# A nanobody against an AraC family regulator from Gracilibacillus

How can a few protein loops fit a surface that mixes greasy side chains, charged groups and exposed backbone? Burying nonpolar surface generally pays, but polar groups stripped of water need new partners. This is the problem posed by the target, an AraC family transcriptional regulator from Gracilibacillus, possibly a single domain of it. All structures and outcomes here are computed, so they are likely but untested by experiment.

Target sequence: MSNYKILEKDAFRFIGFKTKLEGSVNIHAEEFSSQKTEFFKGIIHDGKMALLQPLSESKYGYGVVTTDKKTAYYYAGVRTTQKGIAGTEEVLFSGGKYLVLSDEGGLSRLAFDKLENQAFNQILTNDFEYTYNGKPIAEVLLNGNPADAEVEVWIPIE

Starting nanobody: DVQLVESGGGLVQPGGSLRLSCAYSGSTRNIAFVDWYRQAPGKERELVAGIFVGGTNYADSTNYADSVKGRFTISRDSAKNTVYLQMNSLKPEDTAVYYCNALRMNVWSSTDYWGQGTQVTVSS

The predicted pose of the binder on its target:
């Protein structure tokens, strides 16, 4: 499996709506898939992503996973330098090295799940030159179409 | 517009089986999810089973309400734009009108489409 890149990225700012992920301390846990799906569906259905669209610096939609080592959190939102709206929180992505995986076709949630499985179970093993540094992970929908998606996953490494 | 047509409902004894079909047609671009819901008299509509459409590159993903796990199976025939709900070991509490729902979405907005429903009655 060699469908990844290591890229240097500048720091950037995300804002989004937050939910708690239940049932695991593992940031890439399989049981999070349905929780992430239902949360993002709800945020879109309630018109909340539409409210964020004019603030976005790009056409991308972002899912973001964070952890405080006890609890994982998921966010639905956008990259922006503008002031957030009620109910949103900011997540800051550090400048530095990222493991970047990409895929296309099919449902974005399935693609993100596959790419995250590949990253944590096949690439970021003890033999790999870099490790995941515990900072926020980005799930990036590049084409705005979750049903026939073009996606990237950005995993910060050191 | 998307049109949804449910079929396969009926009267069956406890322990019996039924297979529901949902055919969807029309402008089906960007349909991300096809789900079965049910509504019993005096109760709120509840999700029964859902399918995430995997397209050409992925297997479909399914999910189930706890009350039907192990008894119901959702599946899809992509060539026919049809989603099935195989309902085994039926119980009186499964009695409800079953509705098919299709969700068209992009990252910014979504639209639900609903069928008219099909009655399932489980009675001795």

Numbering is sequential along each chain and follows no antibody scheme. Substitutions are always in the binder, whose recognition loops are CDR1, CDR2 and CDR3. Each design is built on, and compared with, the best design so far.

## Glutamine in place of Phe33, isoleucine in place of Ser110

Q: Phe33 in CDR1 rests against the target's Thr37, Lys41 and Leu107, while Ser110 in CDR3 grazes its Ile44 and His45. What's the verdict on this pair?

A: Unfavourable, with weaker predicted binding. Ile110 settles against the target's Ile44 and His45, but Gln33 only brushes its Lys41. Losing the ring may cost more than isoleucine adds.

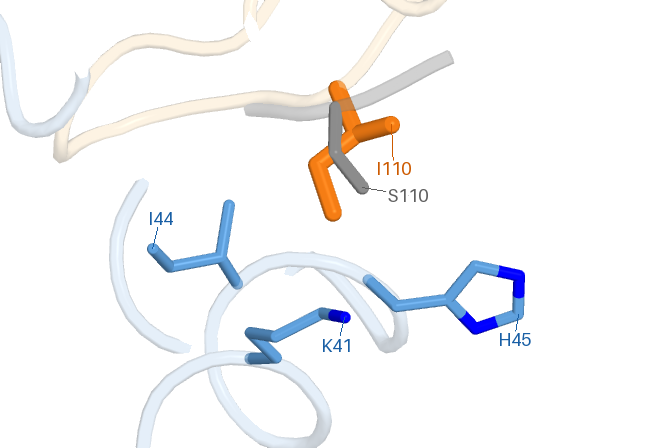
Isoleucine in place of Ser110 near the target's Lys41, Ile44 and His45, with the old side chain gray, the new one orange and target residues blue. Only one of the repeated predictions is pictured each time, with dashes for its possible hydrogen bonds; some don't hold up in repeat predictions, and the text doesn't count them.

## Arginine in place of Ile31

Q: Ile31 in CDR1 just reaches the target's Ala147. How would arginine change engagement?

A: It weakens predicted engagement. Arginine makes the same faint contact, so the contacts don't explain the loss.

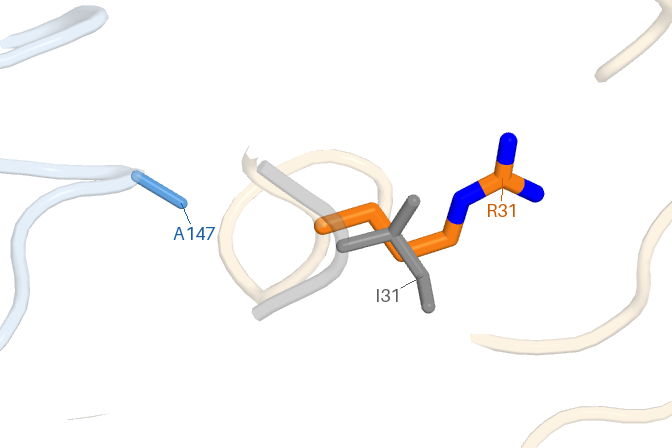
Arginine in place of Ile31, with the target's Ala147.

## Leucine in place of Phe33 and of Trp108

Q: Phe33 covers the target's Thr37, Lys41 and Leu107. Trp108 in CDR3 lies against the target's Met49, Gln53 and Val78, with a backbone hydrogen bond to Ala50. Before I order this pair, does it hurt predicted binding?

A: Yes, severely. No reliable bound arrangement emerges. Leucine may be too small to replace one or both rings.

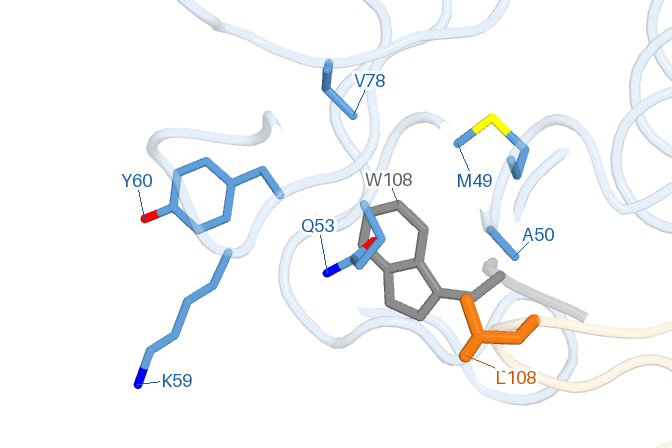
Leucine in place of Trp108, with the target's Met49, Ala50, Gln53 and Val78.

## Tyrosine in place of Phe33, arginine in place of Asn57

Q: Phe33 sits on the target's Thr37, Lys41 and Leu107, and Asn57 in CDR2 hydrogen-bonds to the backbone of its Glu104. What's the verdict?

A: Favourable: predicted binding improves, and both substitutions carry forward. Tyr33 keeps a ring on the target's Lys41. Arg57 retains the backbone bond and forms a salt bridge with the target's Asp103, though it also nears the like-charged Lys114. The bridge may help, but neither substitution is tested alone.

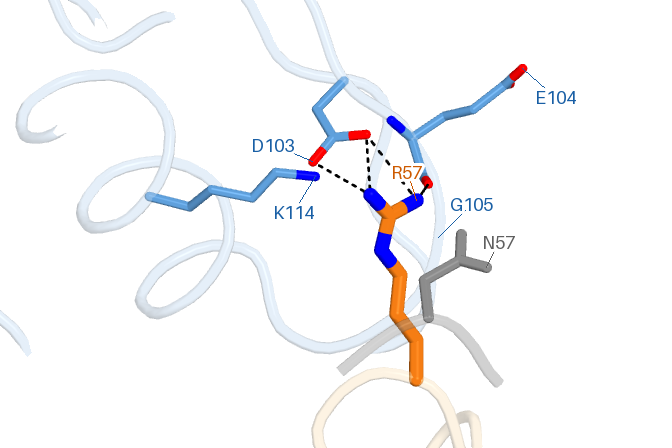
Arginine in place of Asn57, with the target's Asp103, Glu104, Gly105 and Lys114.

## Leucine in place of Tyr33 and Tyr58, asparagine in place of Gly55, phenylalanine in place of Leu103

Q: Tyr33 leans on the target's Lys41, which Leu103 in CDR3 grazes. In CDR2, Gly55 skims the target's Gly106 and Ala147, while Tyr58 hydrogen-bonds to its Asp103 and covers Gly106, Leu110 and Ala111. How would engagement change?

A: It is predicted to weaken greatly, leaving no trustworthy placement of the binder. Removing two contacting rings is a plausible cause.

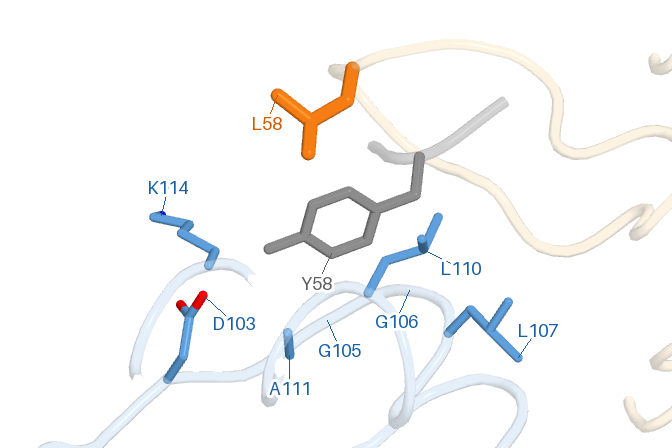
Leucine in place of Tyr58, laid onto the earlier design's pose, near the target's Asp103, Gly106, Leu110 and Ala111.

## Valine in place of Ile31, isoleucine in place of Gly54, glutamine in place of Trp108, methionine in place of Ser110

Q: Ile31 has no steady contact, while Gly54 in CDR2 and Ser110 touch the target only lightly. Trp108 spans the target's Met49, Gln53 and Val78. Does this set hurt predicted binding?

A: Yes, badly, and the complex cannot be modelled with confidence. Losing tryptophan's broad surface is a suspect, though the other substitutions could contribute.

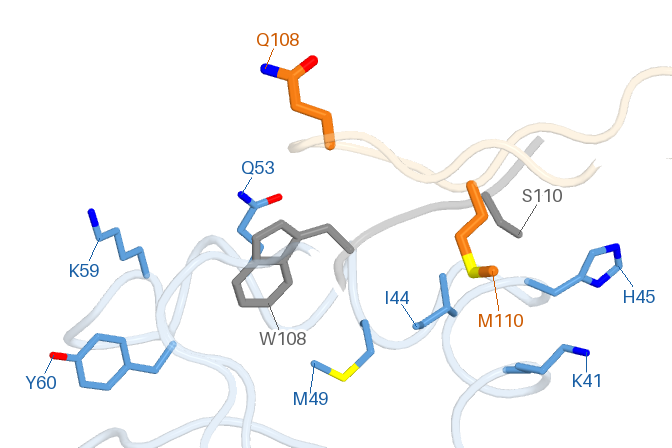
Glutamine in place of Trp108 and methionine in place of Ser110, laid onto the earlier design's pose, near the target's Ile44, His45, Met49 and Gln53.

## Glycine in place of Phe52

Q: Phe52 in CDR2 presses against the target's Gly106, Leu107 and Ala147. What's the verdict on removing its side chain?

A: Favourable: predicted binding improves, and this becomes the best design so far. Gly52 hardly touches the target, and Trp108 loses its backbone bond. However, the binder's Ala32, Tyr58 and framework Ser61 gain contacts with the target's Ala147, Lys114 and Leu110, respectively. Removing the ring apparently lets neighbouring residues settle closer.

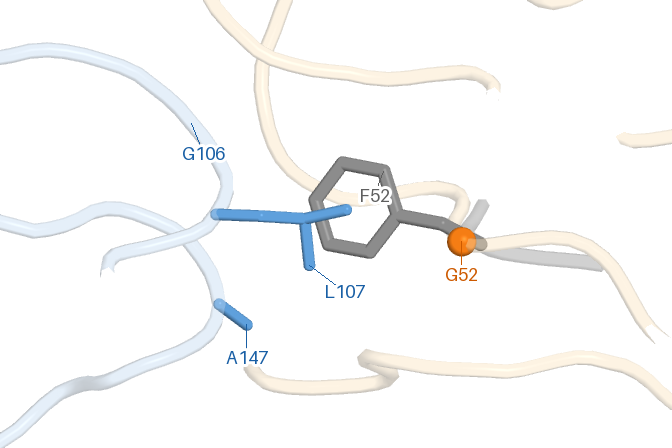
Glycine in place of Phe52, with the target's Gly106, Leu107 and Ala147.

## Glycine in place of Asp112

Q: Asp112 in CDR3 brushes the target's His45. How would glycine change engagement?

A: It leaves predicted engagement about the same, so Asp112 stays. The lost contact seems to contribute little.

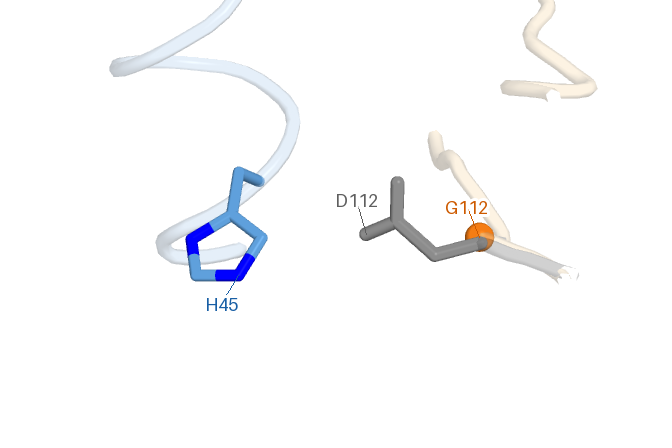
Glycine in place of Asp112, with the target's His45.

## Glutamine in place of Gly55, lysine in place of Tyr58, tryptophan in place of Met105, threonine in place of Ser109

Q: Gly55 shares a backbone hydrogen bond with the target's Ala147, and Tyr58 makes extensive contacts between its Asp103 and Lys114. In CDR3, Met105 lies on the target's Lys41 and Pro146, and Ser109 grazes its Ile44. Before I order these, do they hurt predicted binding?

A: Yes, it suffers greatly. Trp105 adds contacts with the target's Phe40 and Ile44, and Thr109 remains marginal. But Lys58 finds no steady partner, Gln55 loses the backbone bond, and Arg57's salt bridge disappears. The CDR2 losses probably dominate.

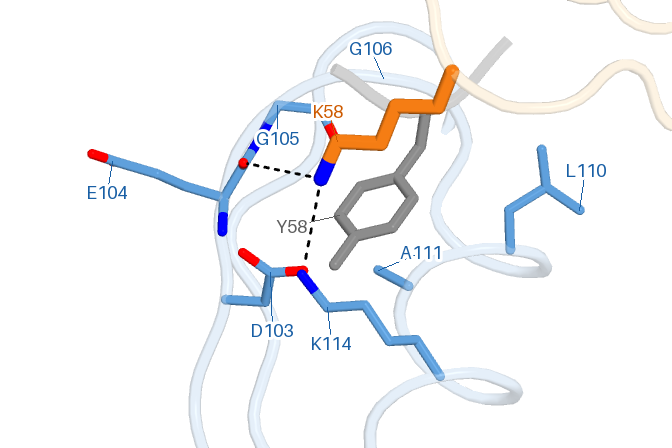
Lysine in place of Tyr58, with the target's Asp103, Leu110, Ala111 and Lys114.

## Proline in place of Ser110

Q: Ser110 lightly touches the target's Ile44 and His45. What's the verdict on proline?

A: Strongly unfavourable, with much weaker predicted binding. Pro110 meets the target's Ile44, but the binder's Met105 and Val107 shift off the target's Lys41 and Leu141 toward other partners. Proline's rigid backbone may distort CDR3.

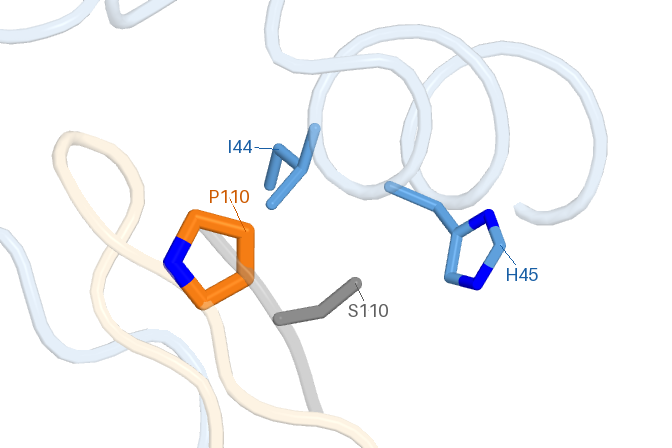
Proline in place of Ser110, with the target's Ile44 and His45.

## Isoleucine in place of Tyr33, leucine in place of Asn106

Q: Tyr33 rests on the target's Lys41 and Leu107, and Asn106 in CDR3 skims its Ile44, Gly144 and Pro146. How would engagement change?

A: Predicted engagement weakens sharply. Ile33 scarcely reaches the target's Lys41, and Leu106 remains peripheral. The missing ring is again a likely cause.

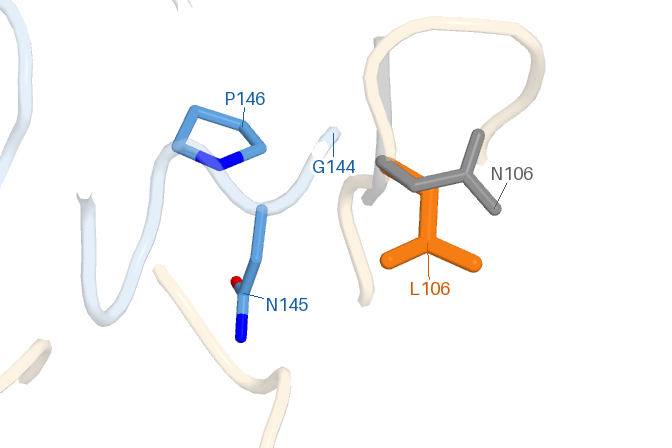
Leucine in place of Asn106, with the target's Gly144, Asn145 and Pro146.

## Serine in place of Thr56, asparagine in place of Arg57, isoleucine in place of Leu103, tyrosine in place of Asn106

Q: Thr56 in CDR2 has no steady contact, and Arg57 forms a salt bridge with the target's Asp103. The binder's Leu103 and Asn106 touch only lightly. Does this set hurt predicted binding?

A: No, it actually helps, and all four carry forward. Asn57 hydrogen-bonds to the backbone of the target's Leu107 and lies against its Leu110, while the other three make faint contacts. The binder's framework Asn63 gains a hydrogen bond to the target's Glu38. This rearrangement may offset the lost salt bridge, though no substitution can take sole credit.

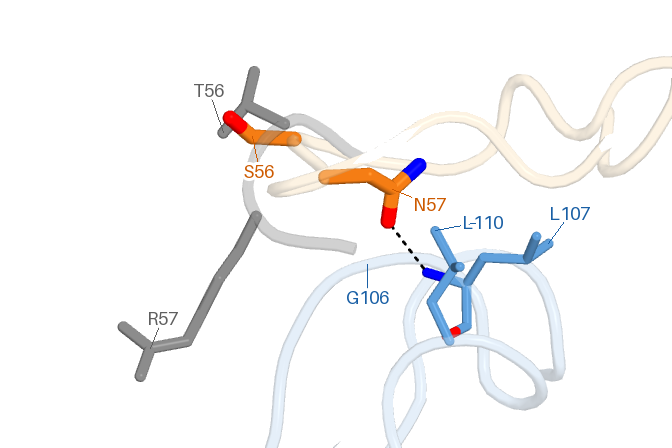
Asparagine in place of Arg57 and serine in place of Thr56, with the old binder laid onto the new pose, near the target's Gly106, Leu107 and Leu110.

## Leucine in place of Val107

Q: Val107 in CDR3 nestles against the target's Leu141 and Gly144, sharing a backbone hydrogen bond with the latter. What's the verdict?

A: Neutral. Predicted binding is essentially unchanged, and valine stays. Leucine keeps those contacts and also reaches the target's Met49 and Gly61, suggesting spare room that brings little reward when filled.

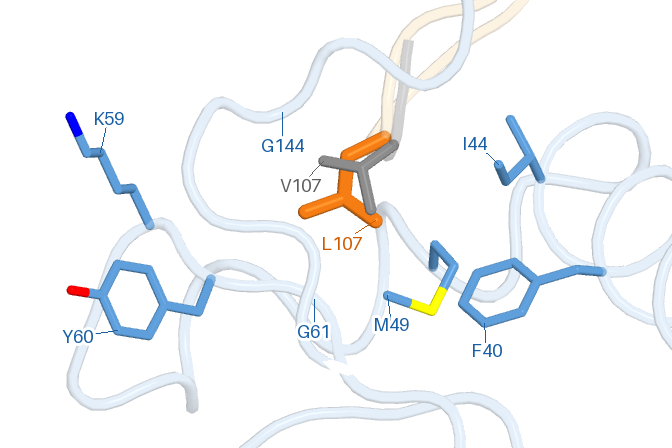
Leucine in place of Val107, with the target's Phe40, Met49, Gly61 and Gly144.

## Serine in place of Arg29 and of Gly54

Q: Arg29 in CDR1 has no steady contact, and Gly54 skims the target's Gly106, Leu107 and Ala147. How would engagement change?

A: Predicted engagement stays about level, and neither substitution is kept. Ser29 remains unengaged. Ser54 hydrogen-bonds to the backbone of the target's Ala147, perhaps merely replacing a bond to water.

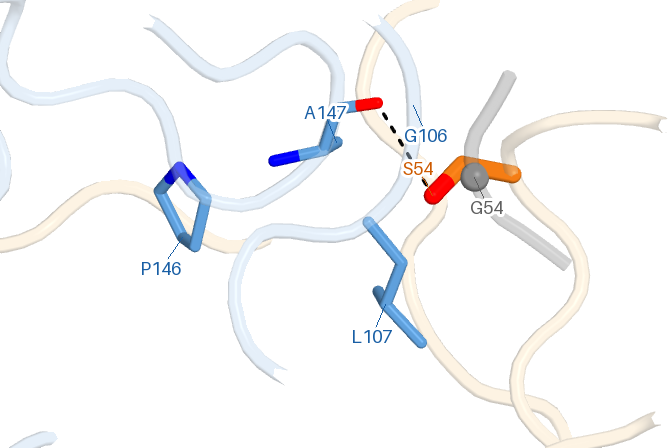
Serine in place of Gly54, with the target's Gly106, Leu107, Pro146 and Ala147.

## Serine in place of Asp35, arginine in place of Tyr58, aspartate in place of Ala59, phenylalanine in place of Val107

Q: Asp35 in CDR1 forms a salt bridge with the target's Lys41. Tyr58 covers the target's Leu110 and Lys114, and neighbouring Ala59 grazes that leucine. Val107 sits on the target's Leu141 and Gly144. Before I order these, do they hurt predicted binding?

A: Yes, it suffers. Phe107 adds the target's Phe40, Met49 and Gly61 to its contacts, and Asp59 stays marginal, but Ser35 and Arg58 disengage. The lost bridge and tyrosine probably outweigh the added packing.

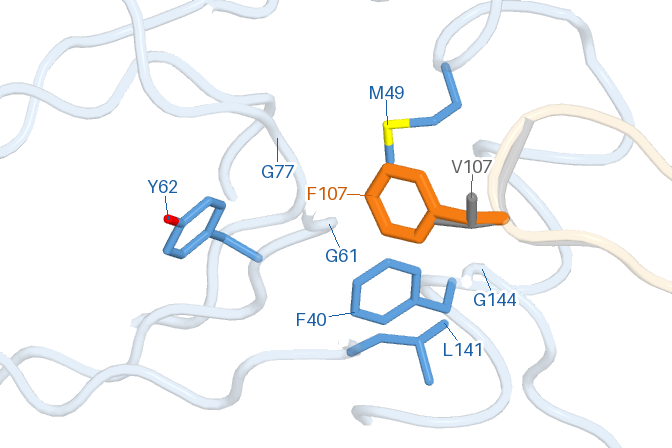
Phenylalanine in place of Val107, with the target's Phe40, Met49, Gly61, Leu141 and Gly144.

## Leucine in place of Gly52, isoleucine in place of Tyr106

Q: Gly52 just reaches the target's Leu107, and Tyr106 skims its Ile44, Gly144 and Pro146. What's the verdict?

A: Unfavourable, with far weaker predicted binding. Leu52 meets the target's Leu107, but the binder's Ala32, Tyr33 and Ser61 each lose a contact. Bulk at position 52 may push them away, although Ile106, still barely in contact, could share the blame.

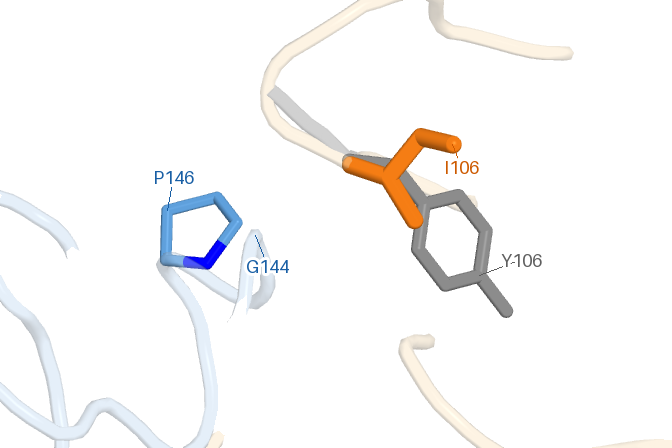
Isoleucine in place of Tyr106, with the target's Gly144 and Pro146.

## Serine in place of Gly54

Q: Gly54 lies lightly against the target's Gly106, Leu107 and Ala147. How would serine alone change engagement?

A: It leaves predicted engagement about the same, so glycine stays. Serine again bonds to the backbone of the target's Ala147, while the binder's Asp35 nears the target's like-charged Glu38. The added bond appears to bring no net benefit.

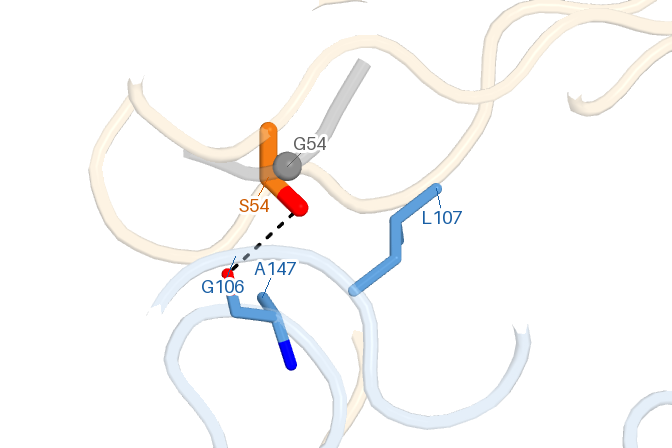
Serine in place of Gly54, with the target's Gly106, Leu107 and Ala147.

## What this target wants from a binder

The best design overall differs from the start by Tyr33, Gly52, Ser56, Ile103 and Tyr106, with position 57 back to asparagine. Its interface is modelled confidently, and its predicted binding is far better than the starting nanobody's.

Final nanobody: DVQLVESGGGLVQPGGSLRLSCAYSGSTRNIAYVDWYRQAPGKERELVAGIGVGGSNYADSTNYADSVKGRFTISRDSAKNTVYLQMNSLKPEDTAVYYCNAIRMYVWSSTDYWGQGTQVTVSS

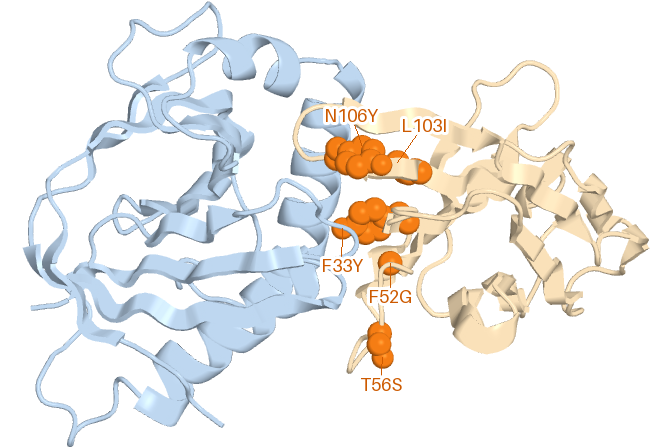
The final complex, with the target pale blue, the binder pale orange and side chains that differ from the start as orange spheres.

The predictions favour aromatic rings at three binder positions: Tyr33 on the target's Thr37, Lys41 and Leu107; Tyr58 on its Leu110 and Lys114; and Trp108 on its Met49, Gln53 and Val78. Every design lacking one of these rings fares worse, though always with other substitutions present.

Nonpolar Met105 covers the target's Lys41, Ile44 and Pro146, while valine or leucine at binder position 107 suits the patch around the target's Leu141 and Gly144. Among polar contacts, the best design pairs Asp35 with the target's Lys41 and uses Gly55 and Asn57 to hydrogen-bond to target backbone.

The predictions also favour glycine at binder position 52, where leaving space seems to help neighbours fit. They argue against bulk there, proline at 110 and arginine at 31. An added contact is not enough on its own: it appears to matter more that the surrounding loops stay well seated.